# Mutating a minibinder against a DUF86 protein

The target was a DUF86 domain-containing protein from Acidimicrobiales, possibly one domain of a longer chain.

Target sequence: MSPKPAPKTAEVLAEMLDHVHYEVQQLLLFAARGNVHDAEQLVRNSLLEAGLVHIRCVIEFLGERKGDRLSARDYVPSWGWRPDRQLLSMNQLDGRLAHLGLIRTQPGHRWDVWLDAQLPRVLAVFGAWLIELEGRSPALYRDFAAPRAGRLQITSRDLVGTFG

Starting 90-residue minibinder: MSSAEERRRASPLLNLIREPGLPPSHAVEILRRAMGLSDEEAEILREIMEAYYSIPDEEKREEVLRELVDALVRGDLEALREILEEARRM

Predicted structure:
């Protein structure tokens, strides 16, 4: 048996695209929940922590390839977006997620403010990626953008119009 | 023709010009397809983006972007050339 990982086939890429859709849906749901100051503190903290996890997943998908992880570049090999310094505080975010109880107590750093600032930007970049996906693999884009039972419909036009 | 209306709907994509992680040539190809730019419009846009990234003053960069949006929606090549000349002087 070969120790090398199996290459990503067209069928695997199509199947895994549903997981990408889920991650972006979670960011959209977070953005749509907006100001939840009426919710209990536990609920507000849980929403923030979930948002940070999901935005990290989407940033990692869109950014530089890491090992054999699923990447935007698996679908669009010419994709060249790289996170900048503001997003590269992900090293700091990784440490903060490991110490979730400390996120809200650190002086001078508001992860809710950071997330609000970066979320539209990440969603706009994902919208740009979807435009590239449509040009390169129209059938995959149509599957991604099609209505899904129990899920949000996500299109490049909606992301561009909302977050661009 | 309604190409200005179609361009207006796609014009939020011009905010991608602000994204420093996206190479200018990549952004231009996205915008070319999304807005239906002519070859001349795309060439001027690419030059504007190169100049834009060199402007140190954020307020001036935002002014360039605003003017660029308006000019591309109208398809106004003369306005685009004026924007390019201004951006190069900034």
């Amino acid at each position: 048996m070969s120790p090398k990982p199996a290459p990503k086939t067209a069928e695997v890429l199509a199947e895994m695209l549903d997981h990408v859709h889920y991650e972006v849906q979670q960011l959209l749901l977070f953005a749509a929940r907006g100001n939840v100051h009426d919710a209990e503190q536990l609920v507000r903290n849980s929403l923030l922590e979930a948002g940070l996890v999901h935005i990290r997943c989407v940033i990692e998908f869109l950014g530089e390839r890491k090992g054999d992880r699923l990447s935007a570049r698996d679908y669009v090999p010419s994709w060249g977006w790289r996170p900048d310094r503001q997003l590269l505080s992900m090293n700091q975010l990784d440490g903060r997620l490991a110490h979730l109880g400390l996120i809200r107590t650190q002086p001078g750093h508001r992860w809710d403010v950071w997330l609000d600032a970066q979320l539209p930007r990440v969603l706009a970049v994902f919208g740009a990626w979807l435009i590239e996906l449509e040009g390169r693999s129209p059938a995959l884009y149509r599957d991604f953008a099609a209505p899904r039972a129990g899920r949000l419909q996500i299109t490049s036009r909606d992301l561009v119009g909302t977050f661009g | 023709m309604s190409s200005a209306e179609e361009r207006r709907r796609a014009s939020p994509l011009l905010n991608l010009i602000r994204e420093p992680g996206l190479p200018p040539s990549h952004a231009v190809e996205i915008l070319r397809r999304a807005m239906g730019l002519s070859d001349e419009e795309a060439e001027i846009l690419r030059e504007i983006m190169e100049a834009y990234y060199s402007i140190p003053d954020e307020e001036k960069r935002e002014e360039v972007l605003r003017e660029l949006v308006d000019a591309l929606v109208r398809g106004d090549l003369e306005a685009l050339r004026e924007i390019l000349e201004e951006a190069r002087r900034m």

The site combined a target loop spanning S78 to D84, a helical face from R121 to G135, and the chain's end, from R157 to G164. The binder met it with helix 1, helix 2 and their connecting loop. All structures and binding effects here were computed, so they are plausible estimates rather than measurements.

## Candidate 1: G21S and H26R

Binder loop residue G21 made a backbone hydrogen bond with target R82, while H26, in helix 2, rested against target W79 and E132. For binding to the target, the pair was predicted to be harmful, and the starting design remained the current lead. No reliable pose emerged. Serine may have restricted the loop, or arginine may have been too long.

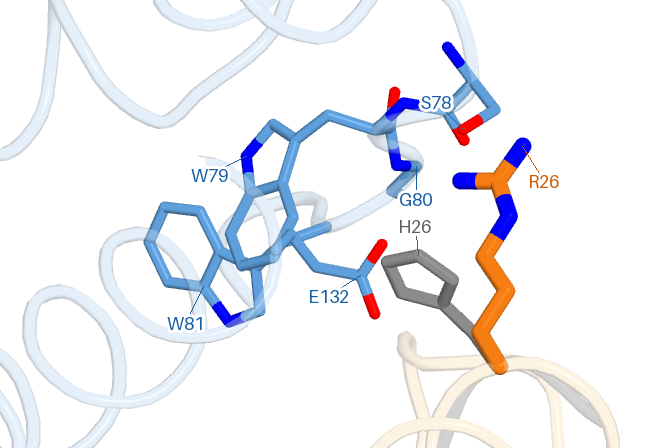
H26R near target W79 and E132, with the old side chain gray, the new one orange and target residues blue. Throughout, dashed lines are the polar contacts of just the one model drawn; the text follows the consensus of the predictions, so the two can differ.

## Candidate 2: R9Y and P12S

In binder helix 1, R9 lay near the like-charged target R157, and P12 touched target G164. Predicted affinity rose sharply, and this candidate became the current lead.

Y9 lay against target R157 and V160, and S12 touched V160 as well as G164. Elsewhere, binder H26 gained a hydrogen bond to target E132, while binder R33 lost its salt bridge there and met target I131. Tyrosine plausibly replaced repulsion with packing, and serine may have eased a proline-strained helix, but neither was tested alone.

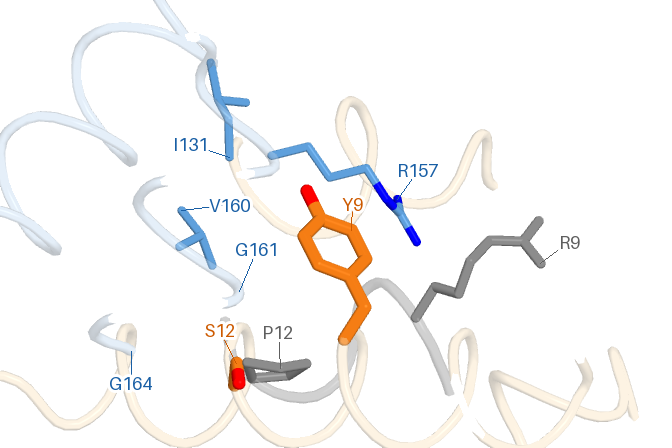
R9Y and P12S beside target R157, V160 and G164.

## Candidate 3: L13F and I30V

Binder L13, in helix 1, touched target V160, and I30, in helix 2, touched target A128. The pair appeared detrimental to predicted binding and was dropped.

F13 still met V160, and V30 reached A128, I131 and V160. Binder R33 gained a salt bridge with target E134, while binder M1, S12 and R33 lost packing elsewhere. These mixed changes did not clearly explain the decline.

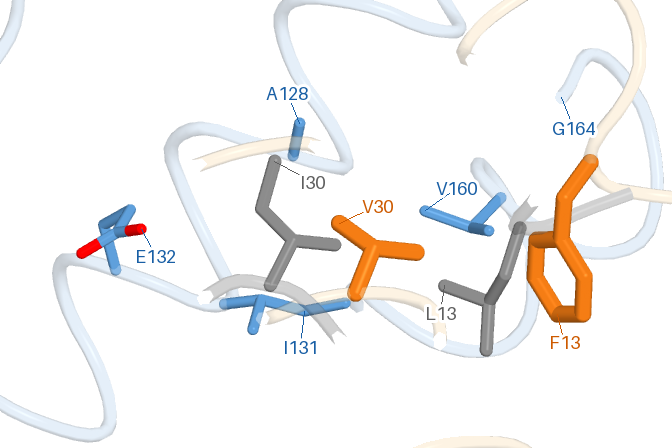
L13F and I30V near target A128, I131 and V160.

## Candidate 4: L22P

L22, in the binder loop, nestled against target W79 and W81. The mutation was predicted to be very harmful to binding and was not kept. The complex could not be modelled with confidence. Proline probably lacked leucine's reach toward the tryptophans and may have distorted the loop.

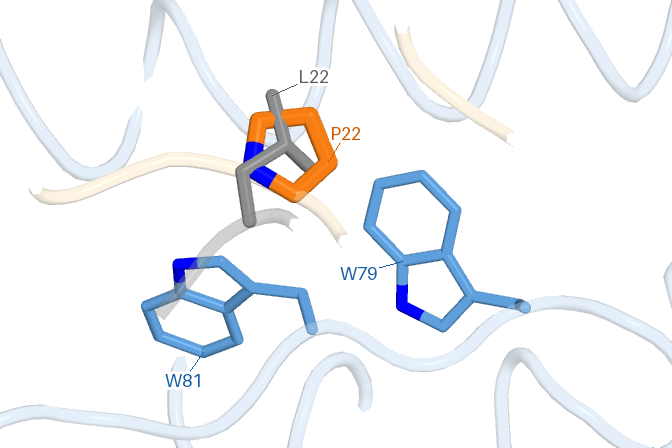
L22P beside target W79 and W81.

## Candidate 5: H26N

In the current lead, binder H26 hydrogen-bonded to target E132 and the backbone of S78 and G80, and packed against W79 and E132. Predicted affinity went up, and H26N joined R9Y and P12S in the current lead.

Asparagine kept those hydrogen bonds and the W79 contact, giving up only the packing against E132. Its compact amide may have served the same polar partners with less crowding.

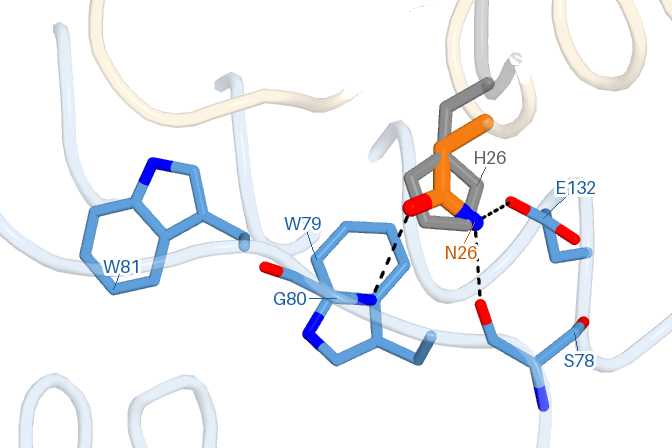
H26N among target S78, W79, G80 and E132.

## Candidate 6: S12Y and E19L

Binder S12 touched target V160 and G164. E19, in the binder loop, hydrogen-bonded to target W81, formed a salt bridge with R121 and rested on V125. The pair appeared strongly detrimental to predicted binding and was discarded, with no dependable pose. Leucine could not supply glutamate's polar bonds, and tyrosine may have crowded the target's tail.

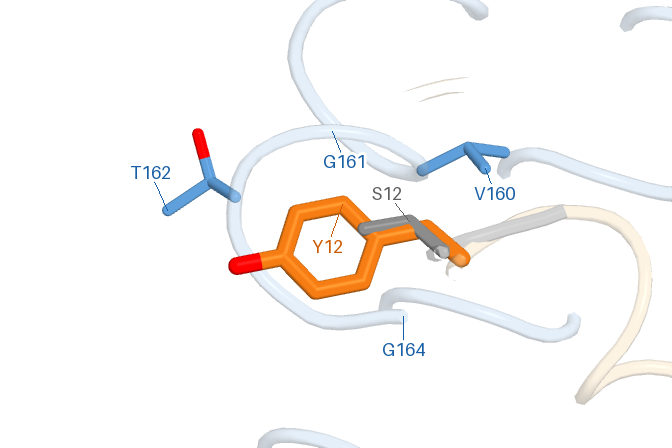
S12Y near target V160, G161 and G164.

## Candidate 7: E6S and E19D

Binder E6, in helix 1, formed a salt bridge with target R157, as E19 did with R121. For binding, these mutations were predicted to be very harmful, so the current lead stood. The binder's placement was uncertain. Serine removed one charge, while aspartate kept the other but may have been too short to bridge R121 and W81.

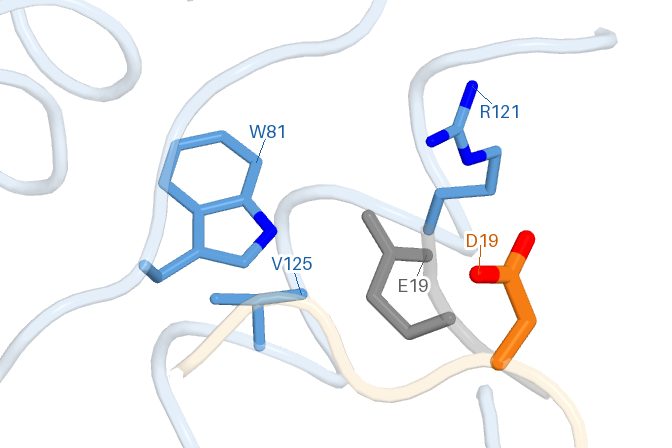
E19D near target W81, R121 and V125.

## Candidate 8: E19L and P23N

In the binder loop, E19 linked target W81 and R121, and P23 lay against target G80. Predicted affinity fell steeply, and neither mutation was retained.

The binder adopted a different pose, with L19 against target D116 and N23 touching target T162 through packing and a backbone hydrogen bond. Losing glutamate's bonds or proline's rigidity may have unseated the loop.

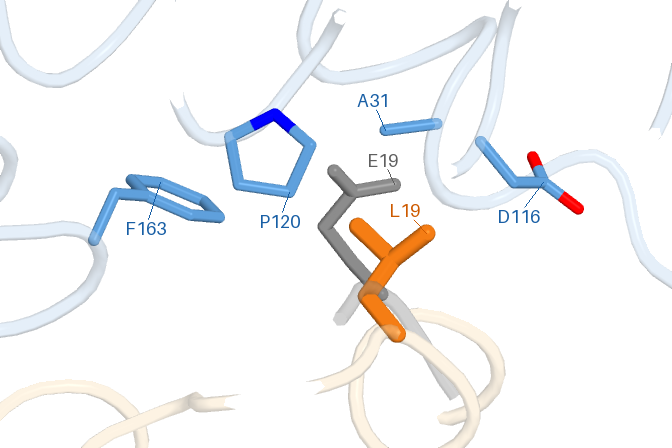
E19L with target D116, P120 and F163.

## Candidate 9: L22E and A34F

Binder L22 contacted target W79 and W81, while A34, in helix 2, touched target I131. The combination appeared highly detrimental to predicted binding and was set aside. It gave no trustworthy complex. A charge probably suited the tryptophan faces poorly, and phenylalanine may have overfilled alanine's space.

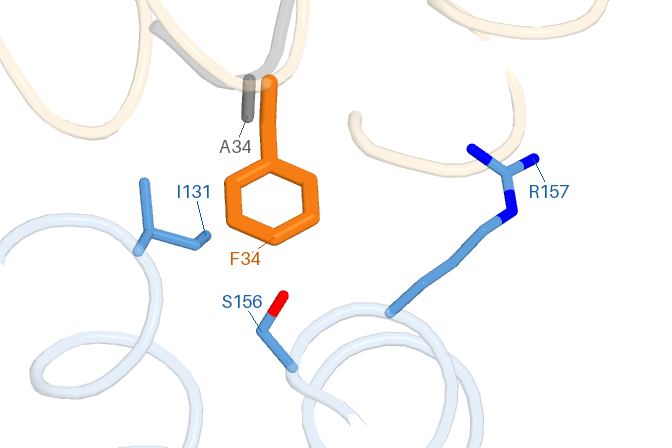
A34F near target I131, S156 and R157.

## Candidate 10: Y9R and N15I

Binder Y9 lay on target R157 and V160, and N15, also in helix 1, touched target G164 and hydrogen-bonded to its backbone. The pair was predicted to harm binding greatly and was dropped. No convincing pose was found. Arginine presumably restored the repulsion with R157, and isoleucine had no side-chain group for hydrogen bonding.

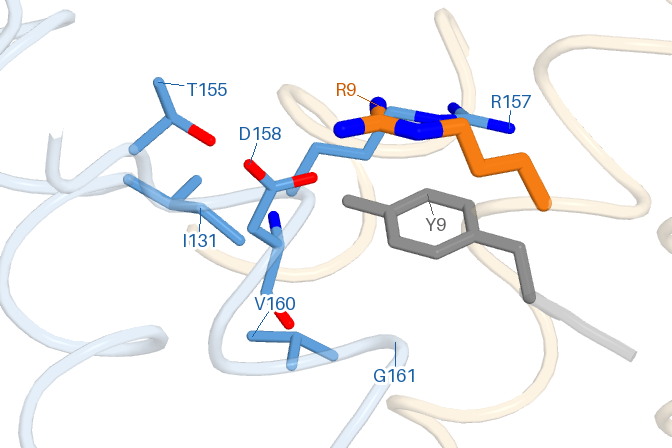
Y9R near target R157, D158 and V160.

## Candidate 11: Y9R and R33K

Binder Y9 covered target R157 and V160, while R33, in helix 2, lay along target I131 and G135. Predicted affinity dropped sharply, leaving the current lead unchanged. The docking was again unreliable. Sharing Y9R with the previous candidate made that reversal a suspect, although lysine also lacked arginine's broad, flat tip for packing.

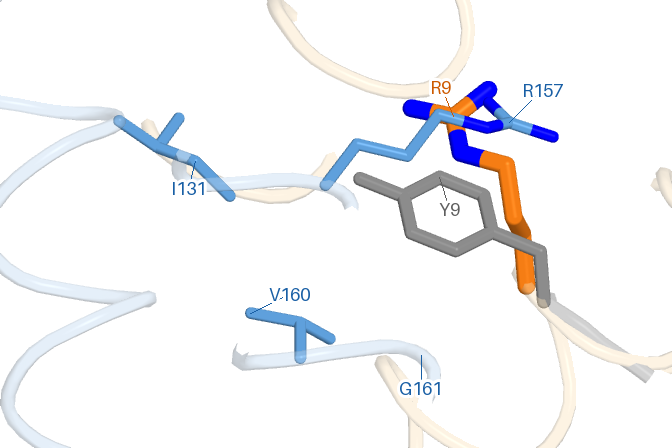
Y9R with target I131, R157 and V160.

## Candidate 12: L16Q and N26A

Binder L16, in helix 1, sat on target A124 and A128, and N26 hydrogen-bonded to target S78, G80 and E132. These mutations appeared severely detrimental to predicted binding and were not carried forward. No pose was well supported. Glutamine brought polarity to a nonpolar patch and alanine removed the amide, so either could have been responsible.

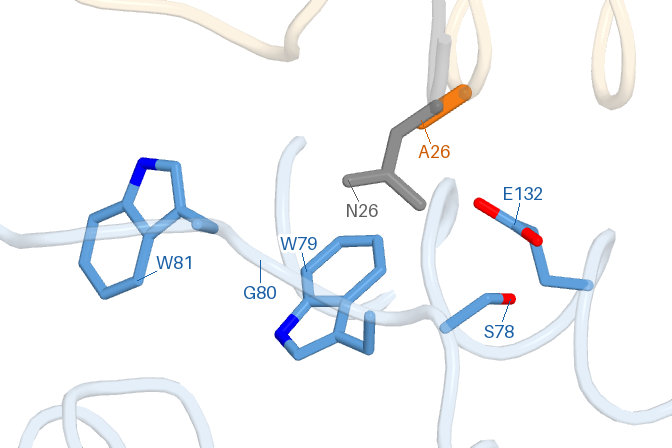
N26A near target S78, G80 and E132.

## Candidate 13: L22Y

Binder L22 lay against target W79 and W81. For binding to the target, tyrosine was predicted to be very harmful, and leucine stayed. The model could not place the binder confidently. Together with L22P, this suggested that the tryptophans needed leucine's particular size and shape, which a large, flat ring could not match.

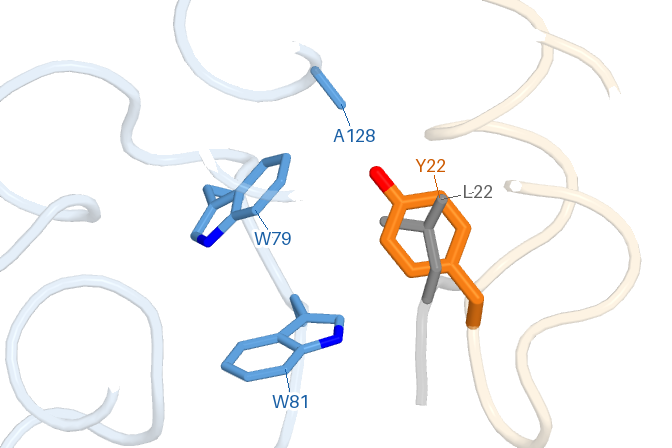
L22Y near target W79, W81 and A128.

## Candidate 14: N26Y

Binder N26 touched target W79 while hydrogen-bonding to S78, G80 and E132. Predicted affinity went far down, and asparagine was retained. No credible complex resulted. Tyrosine was probably too bulky to reproduce the bonds that both histidine and asparagine had made.

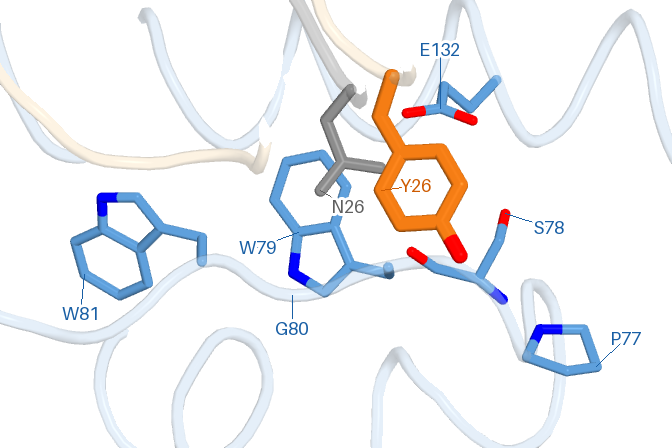
N26Y beside target S78, W79, G80 and E132.

## Candidate 15: Y9I

The ring of binder Y9 rested on target R157 and V160. Y9I appeared strongly detrimental to predicted binding and was discarded, with the pose left unresolved. Isoleucine avoided charge repulsion just as tyrosine did, so the ring itself probably mattered, perhaps through its reach or a cation–π interaction with R157.

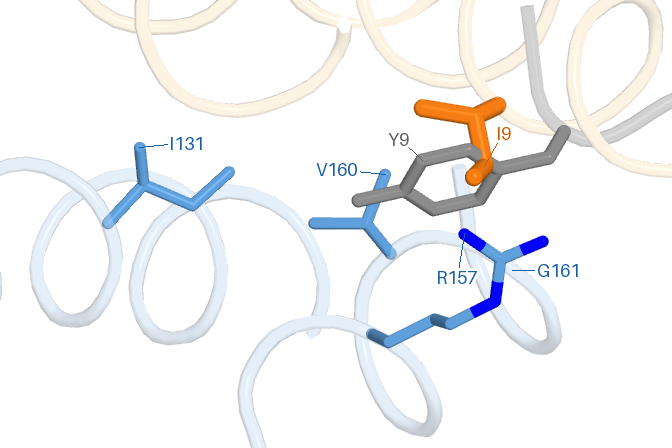
Y9I near target I131, R157 and V160.

## The resulting design

Candidate 5, carrying R9Y, P12S and H26N, was the best overall. It was predicted to bind far better than the start, with a confidently modelled interface.

Final sequence: MSSAEERRYASSLLNLIREPGLPPSNAVEILRRAMGLSDEEAEILREIMEAYYSIPDEEKREEVLRELVDALVRGDLEALREILEEARRM

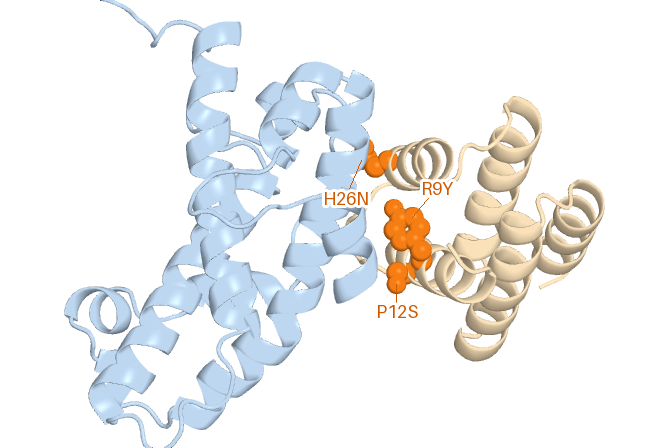
The final complex, with the target pale blue, the binder pale orange and the mutated side chains as orange spheres.

## What this target wants from a binder

Single mutations gave the clearest guidance. The predictions favored tyrosine at binder position 9 against target R157 and V160, and leucine at 22 against target W79 and W81. At 26 they favored a compact hydrogen-bonding side chain, preferably asparagine, between the target's S78–G80 backbone and E132.

Paired mutations gave weaker evidence for the rest. The favored binder had glutamates at 6 and 19 facing target R157 and R121, small serine at 12 and polar N15 near target G164, and G21 and P23 shaping its loop. Binder L13, L16, I30 and A34 covered nonpolar target residues A124, A128, I131 and V160, with R33 alongside.

The predictions argued against isoleucine at binder position 9, proline or tyrosine at 22, and tyrosine at 26. More tentatively, they disfavored positive charge facing target R157, and shortening or neutralizing binder E19.